# Fitting a nanobody to a mixed polar and greasy site on a cysteine hydrolase family protein

The target is a cysteine hydrolase family protein from *Enterocloster clostridioformis*, and the binder is a nanobody. The site poses a mixed chemical problem. A serine-bearing loop leads into a strand that offers a tyrosine and an isoleucine, and a nearby helix adds a lysine, a serine and a leucine. A binder has to cover the greasy surfaces without leaving polar groups, including those of the backbone, short of partners.

Both the structures and the effects of each change come from computation, not from laboratory measurement, so whether any of these designs really binds is unknown.

Target sequence: MNTALVIIDIQNDYFPQGKCELFQSEQALKVTKRLLEHFRERKLPIFYVQHISSEGAAFFLPNTKGVQLHKEIEPLSSEYIIVKHTPNSFHETTLQEKLTSLSIKNLVMCGMMTHMCVDTTGRSRKSSLRRQVV

Starting nanobody sequence: QVQLVESGGGLVQAGGSLRLSCAASGFTLSNAIIHWYRQAPGKEREWVAAILGADDTTHYADSVKGRFTISRDNAKNTVYLQMNSLKPEDTAVYYCNVIVRVSPTTQDEYWGQGTQVTVSA

The two are predicted to dock like this:
Amino acid sequence: MNTALVIIDIQNDYFPQGKCELFQSEQALKVTKRLLEHFRERKLPIFYVQHISSEGAAFFLPNTKGVQLHKEIEPLSSEYIIVKHTPNSFHETTLQEKLTSLSIKNLVMCGMMTHMCVDTTGRSRKSSLRRQVV
Amino acid sequence: QVQLVESGGGLVQAGGSLRLSCAASGFTLSNAIIHWYRQAPGKEREWVAAILGADDTTHYADSVKGRFTISRDNAKNTVYLQMNSLKPEDTAVYYCNVIVRVSPTTQDEYWGQGTQVTVSA
Repeated sequence: MNTALVIIDIQNDYFPQGKCELFQSEQALKVTKRLLEHFRERKLPIFYVQHISSEGAAFFLPNTKGVQLHKEIEPLSSEYIIVKHTPNSFHETTLQEKLTSLSIKNLVMCGMMTHMCVDTTGRSRKSSLRRQVV
Repeated sequence: QVQLVESGGGLVQAGGSLRLSCAASGFTLSNAIIHWYRQAPGKEREWVAAILGADDTTHYADSVKGRFTISRDNAKNTVYLQMNSLKPEDTAVYYCNVIVRVSPTTQDEYWGQGTQVTVSA
């Protein structure tokens, strides 16, 4: 079956010592690594979505360690990197085009789907993550 | 200077064969993600085939599976599309597309100028 893994925003600023540490980022990393290993073993397509913010933003700033993908999920040369500048991984990106180009019919999505920073305001946002790995 | 140059297109009768080449200069294809796309007049660009990374995992669109073969010659820094059993609906400009990782988190994407393939009935 034509299935791809999409890894969303597993980047250093969301981890301890980063500028916007997220709730349970280390657990999300652990799940992502397990999925990554599974997809690599089966030679299934893998996409990394990397958020890059505008200059002056609080985190994911260009040319910083914070914007880099976490070292434990470093992409191989056979794996796709998709850059985004908004919360929606499909908005103004090549993700849909590339998924179509490989005739992908099923997605397994993982990573930082809910954006919730540890900050002094205490505000949070949620988005639903809906996918399972078998 | 980075360049991709496609060649090998031409006019062929239905049932015939052609081999397209895409030669790269200014960067190395050996670990790249490589696609062939095609675009017929008045149609959207359509993906045809892919060869991924160093282990040469290949994928094909359903419309060409079994007829077309993508391959790579690292010594010549060239990728090929062998097209057999050609049909009039394969008539299009064929484009080579290469994605090269330039850092742990950065990829560059390059396109060739295209080569015309015309299949007559």

Residues are numbered sequentially along each chain, not by an antibody scheme.

In the starting design, binder I33 and H35 in CDR1 and I99 and Q107 in CDR3 gather around target Y80. Binder E109 forms a salt bridge with target K98, and D55 in CDR2 forms another with target K43. Framework residues Y37 and W47 cover the helix at target S101, with W47 also reaching L102. Each step below tests a change on the working design, meaning the best design so far.

## G53N

G53 sits in CDR2, close to target S78. Changing it to asparagine gives a nanobody that is predicted to bind more weakly, so the working design keeps its glycine.

Glycine has no side chain and makes only marginal contact with S78. Asparagine packs against that serine and hydrogen-bonds to it. On paper this is a gain, so the listed contacts do not explain the result. A new hydrogen bond is not a benefit in itself.

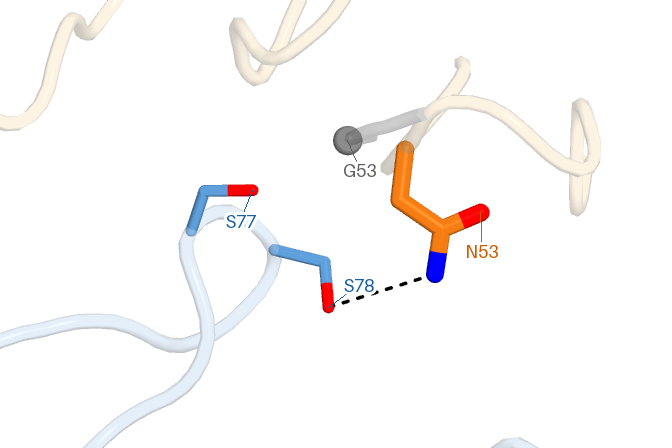
G53N in close-up, with the old side chain in gray, the new one in orange and target residues S77 and S78 in blue. Each close-up shows one of several predicted models, with close polar atoms joined by dashes; the discussion ignores those that don't recur across predictions.

## I33Y

The next change is in CDR1, where I33 becomes tyrosine. The variant is predicted to bind much more weakly, and the isoleucine stays.

In the working design, I33 rests against target S78 and Y80, a compact greasy side chain beside a serine and an aromatic ring. With tyrosine, the model no longer settles on a clear way of docking the two proteins, so there are no reliable new contacts to read. Tyrosine is bulkier than isoleucine and carries a polar hydroxyl; one or both may suit this spot poorly.

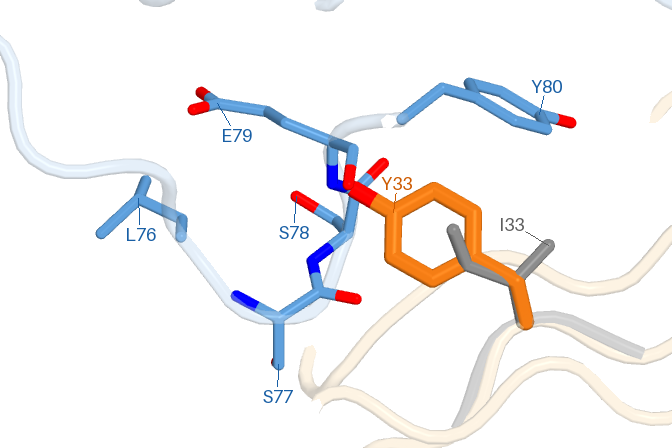
I33Y, laid onto the earlier design's pose, near target residues L76, S77, S78, E79 and Y80.

## T105N

T105 lies in CDR3, over a target loop. With asparagine in its place, the nanobody is predicted to bind more tightly, and T105N becomes part of the working design.

The threonine only packs against target L69. The asparagine keeps that contact, adds packing on Q68, and hydrogen-bonds to both Q50 and the backbone of L69. Its amide probably helps by meeting polar groups that the threonine left unused.

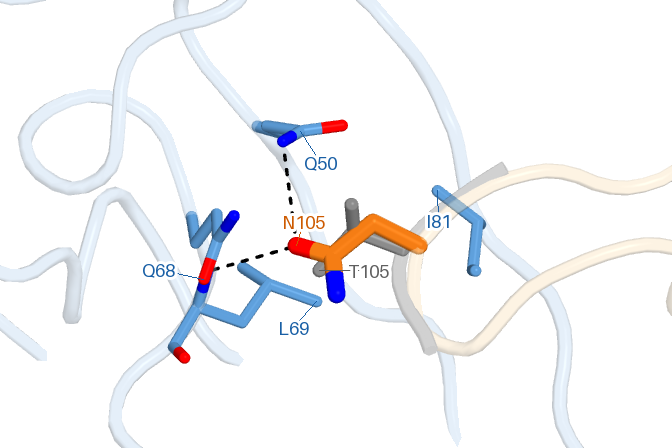
T105N in close-up, with target residues Q50, Q68, L69 and I81.

## N31S

Now N31, in CDR1, is changed to serine. The result is predicted to bind about as tightly as before, so the working design is left alone.

N31 reaches target S77 through its own backbone, and S31 makes the same hydrogen bond. Since the side chain is not what makes this contact, swapping one small polar residue for another plausibly matters little.

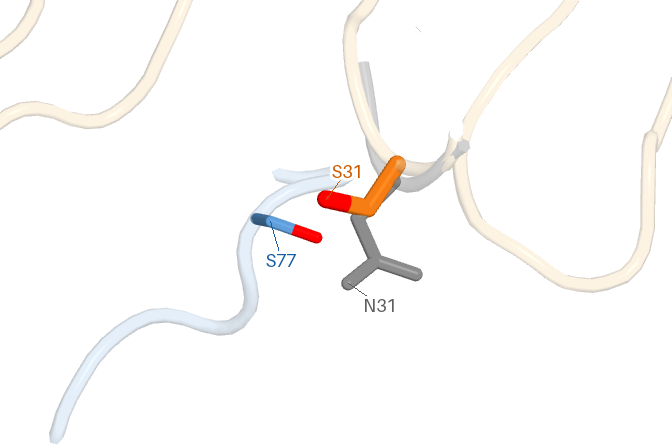
N31S in close-up, with target residue S77.

## G53V

This step returns to G53 in CDR2, this time with valine. The variant is predicted to bind more weakly, and glycine is retained again.

Valine finds no lasting contact with the target. Nearby, binder L52 gains packing on target S78, while binder D55 loses its salt bridge with target K43. Asparagine touched S78 and valine does not, yet both are predicted to weaken binding. The shared feature is an added side chain, which suggests that this position favors glycine's small size.

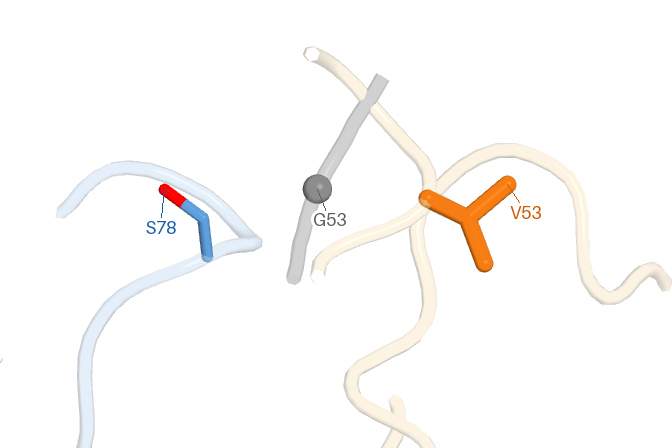
G53V in close-up, with target residue S78.

## I99D

I99, in CDR3, is replaced by aspartate. This design is predicted to bind more weakly and is not carried forward.

The isoleucine packs against target Y80. Aspartate gives up that contact and forms a salt bridge with target K98, a lysine that binder E109 already engages in the starting design. Two other contacts with target S77 also disappear: the backbone hydrogen bond from N31 and the packing of R101. The likely cost is the exchange of a greasy surface against Y80 for a charged one, which the new salt bridge does not appear to repay.

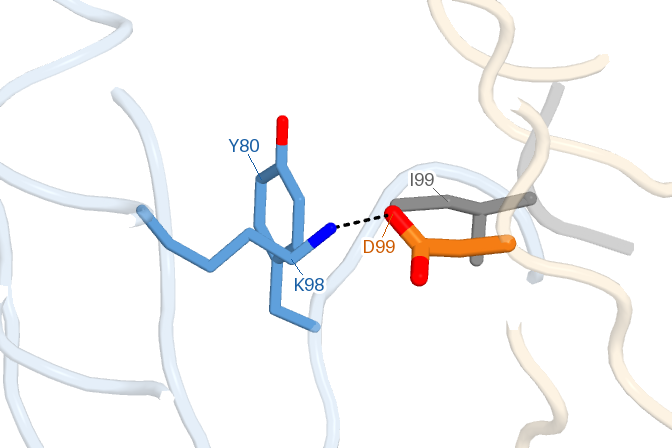
I99D in close-up, with target residues Y80 and K98.

## N31T

Threonine is the second replacement tried at N31. It is predicted to bind about as tightly as the working design, which therefore does not change.

The backbone hydrogen bond to target S77 survives once more. Elsewhere, binder H59 loses its packing on target M1, with no clear effect on the prediction. Asparagine, serine and threonine look interchangeable here, in keeping with a contact made by the backbone.

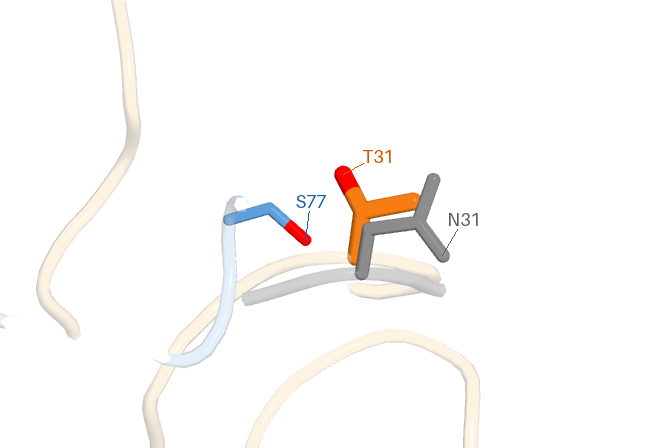
N31T in close-up, with target residue S77.

## T57I

T57 sits in CDR2 against target K43. Changed to isoleucine, it yields a nanobody that is predicted to bind more tightly, and T57I joins T105N in the working design.

Both side chains pack on K43, but isoleucine offers a larger, greasier surface, which may be the source of the gain. The surroundings shift as well. Binder L52 now packs on target S78, and the backbone of A54 hydrogen-bonds to S77. In exchange, N31 loses its backbone bond to S77, R101 loses its packing there, and D55 loses its salt bridge with K43. That salt bridge is evidently not essential to a better prediction.

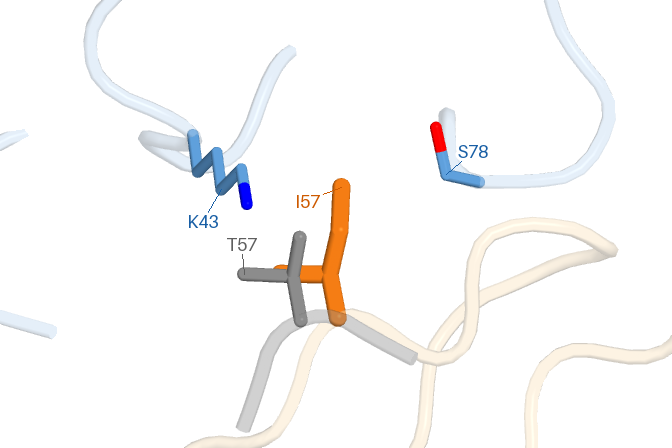
T57I in close-up, with target residues K43 and S78.

## I99A

A second change at I99 trims it to alanine. The variant is predicted to bind much more weakly, and the isoleucine remains.

Alanine is too short to keep a steady contact with the target, and binder Q107 also loses its packing on Y80. Aspartate and alanine differ in charge and size, but both remove the greasy bulk that rests on Y80. That loss is the simplest reading of both results.

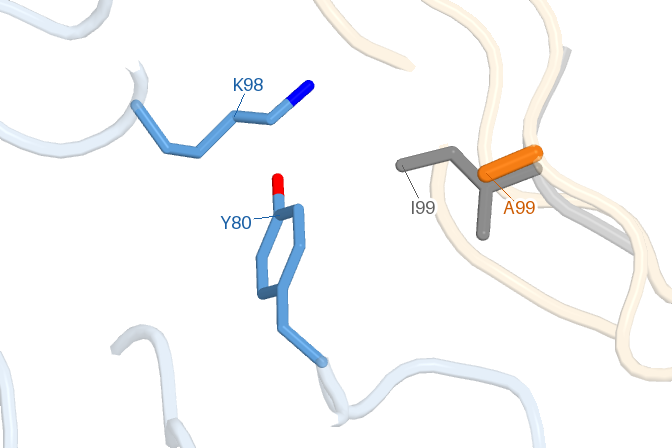
I99A in close-up, with target residues Y80 and K98.

## D108T

D108 is a CDR3 residue that makes no steady contact with the target. Replacing it with threonine gives a design predicted to bind about as tightly, and the aspartate is kept.

Threonine makes no contact either. Removing a negative charge here has little visible consequence, plausibly because the side chain lies away from the interface.

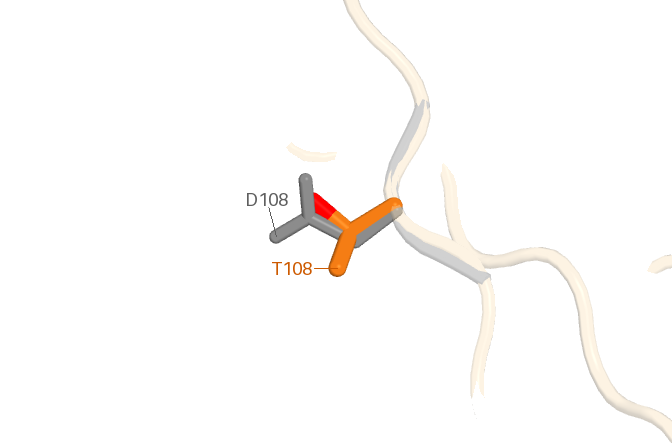
D108T in close-up, with no target residue near enough to be drawn.

## L52V

In CDR2, L52 is shortened to valine. The prediction is for much weaker binding, so the working design retains leucine.

Valine still packs on target S78, but contacts around it rearrange. The A54 backbone bond to S77 is lost, as are the side-chain hydrogen bonds from H59 to the backbone of K43 and from Q107 to the backbone of E79. N31 regains its backbone bond to S77, R101 packs there again, and P104 touches E74. Valine's smaller size may leave the loops less well supported.

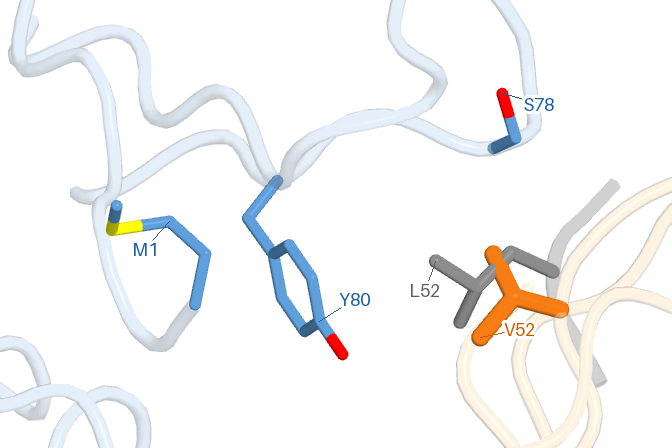
L52V in close-up, with target residues M1, S78 and Y80.

## R101G

R101, in CDR3, becomes glycine, removing the whole side chain. The variant is predicted to bind about as tightly, and the working design keeps its arginine.

The arginine hydrogen-bonds to the backbone of target P75, L76 and E79 and packs on I81; glycine makes none of these contacts. So large a loss would be expected to hurt, and the contacts do not explain why it doesn't. A crowded set of contacts can look more important than the prediction finds it.

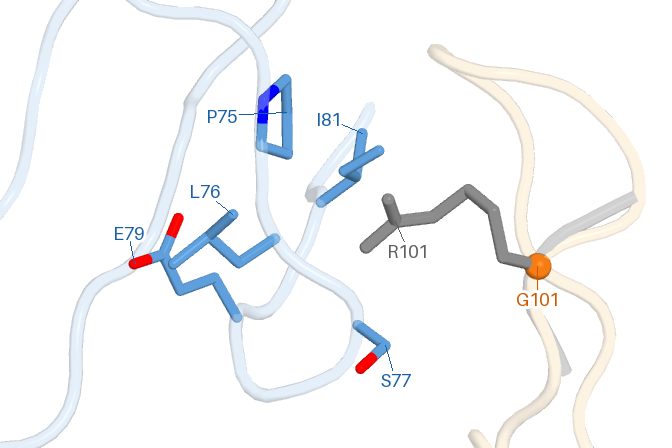
R101G in close-up, with target residues P75, L76, S77, E79 and I81.

## Q107M

Q107, also in CDR3, is changed to methionine. This nanobody is predicted to bind much more weakly, and glutamine stays.

Glutamine hydrogen-bonds to the backbone of target E79 and I81 while packing on Y80 and I81. With methionine, the predicted docking becomes uncertain. Methionine can pack, but it cannot replace the amide's hydrogen bonds, which probably accounts for much of the loss.

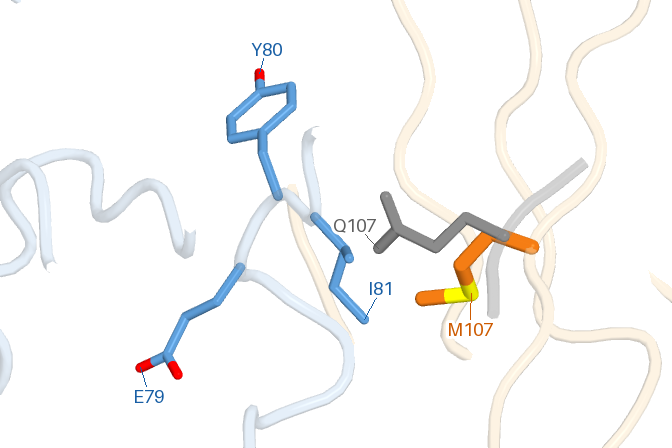
Q107M, laid onto the earlier design's pose, near target residues E79, Y80 and I81.

## H35Y

H35 sits in CDR1, where it hydrogen-bonds to target Y80 and packs on Y80 and L102. Its change to tyrosine is predicted to bind much more weakly and is set aside.

No dependable arrangement of the two proteins emerges. Tyrosine is aromatic and can hydrogen-bond, so those traits alone do not satisfy this position; its greater size may be the problem.

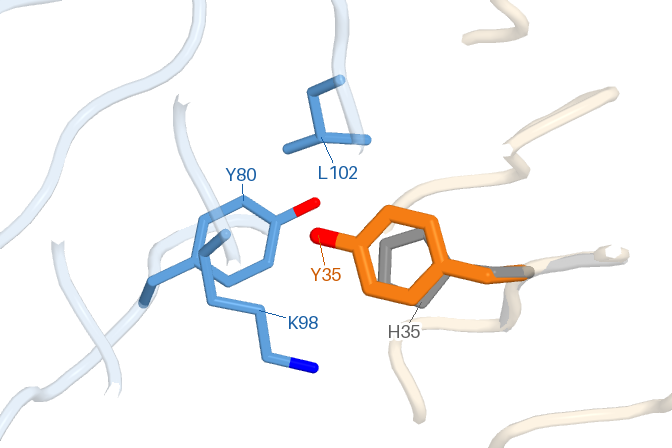
H35Y, laid onto the earlier design's pose, near target residues Y80, K98 and L102.

## H35K

Lysine is tried at the same position. It too is predicted to bind much more weakly, and histidine remains.

Again the model finds no convincing docked arrangement. Lysine is longer than histidine and lacks its ring. Like tyrosine, it reaches further than histidine, so limited room is a reading that fits both variants.

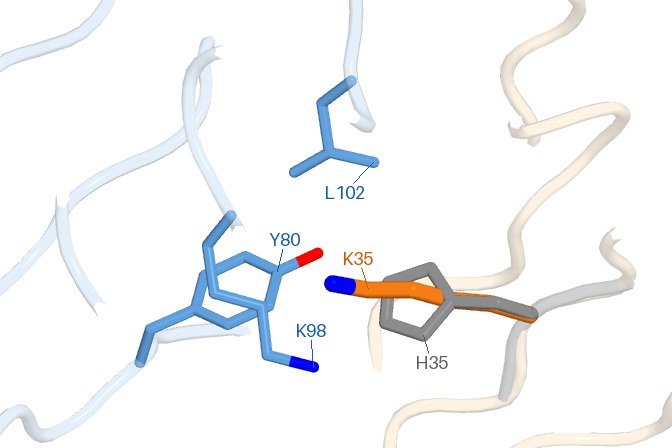
H35K, laid onto the earlier design's pose, near target residues Y80, K98 and L102.

## The overall best design

The best design carries two changes from the start, T105N and T57I, and is predicted to bind much more tightly than the starting nanobody.

Final nanobody sequence: QVQLVESGGGLVQAGGSLRLSCAASGFTLSNAIIHWYRQAPGKEREWVAAILGADDITHYADSVKGRFTISRDNAKNTVYLQMNSLKPEDTAVYYCNVIVRVSPNTQDEYWGQGTQVTVSA

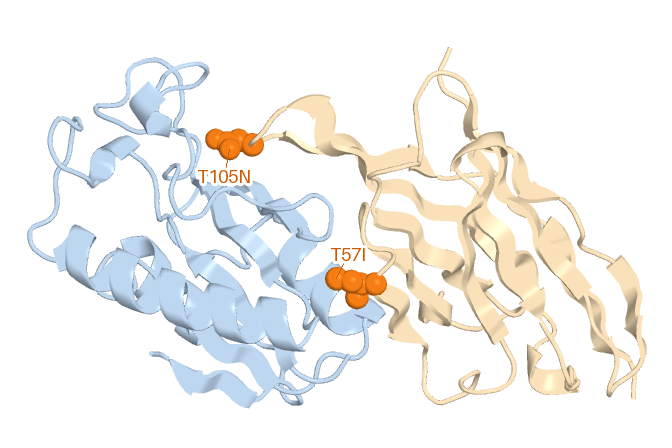
The whole final complex, with the target in pale blue, the binder in pale orange and the changed side chains, I57 and N105, as orange spheres.

## What this target wants from a binder

The predictions favor a compact core around target Y80. Binder I33 and I99 should stay greasy and close to isoleucine in size, since tyrosine fails at the first, and aspartate and alanine at the second. H35 should stay histidine as far as the tests go. Q107 needs an amide that can reach the target backbone at E79 and I81.

Around this core, leucine is favored at position 52 and glycine at 53. A greasy side chain at 57 suits target K43, and asparagine at 105 suits the loop around L69. Positions 31 and 108 tolerate the changes tried, and R101 appears dispensable despite its many contacts.

What to avoid is extra bulk at 33, 35 or 53, lost greasy surface at 52 or 99, and the assumption that every added hydrogen bond or salt bridge helps.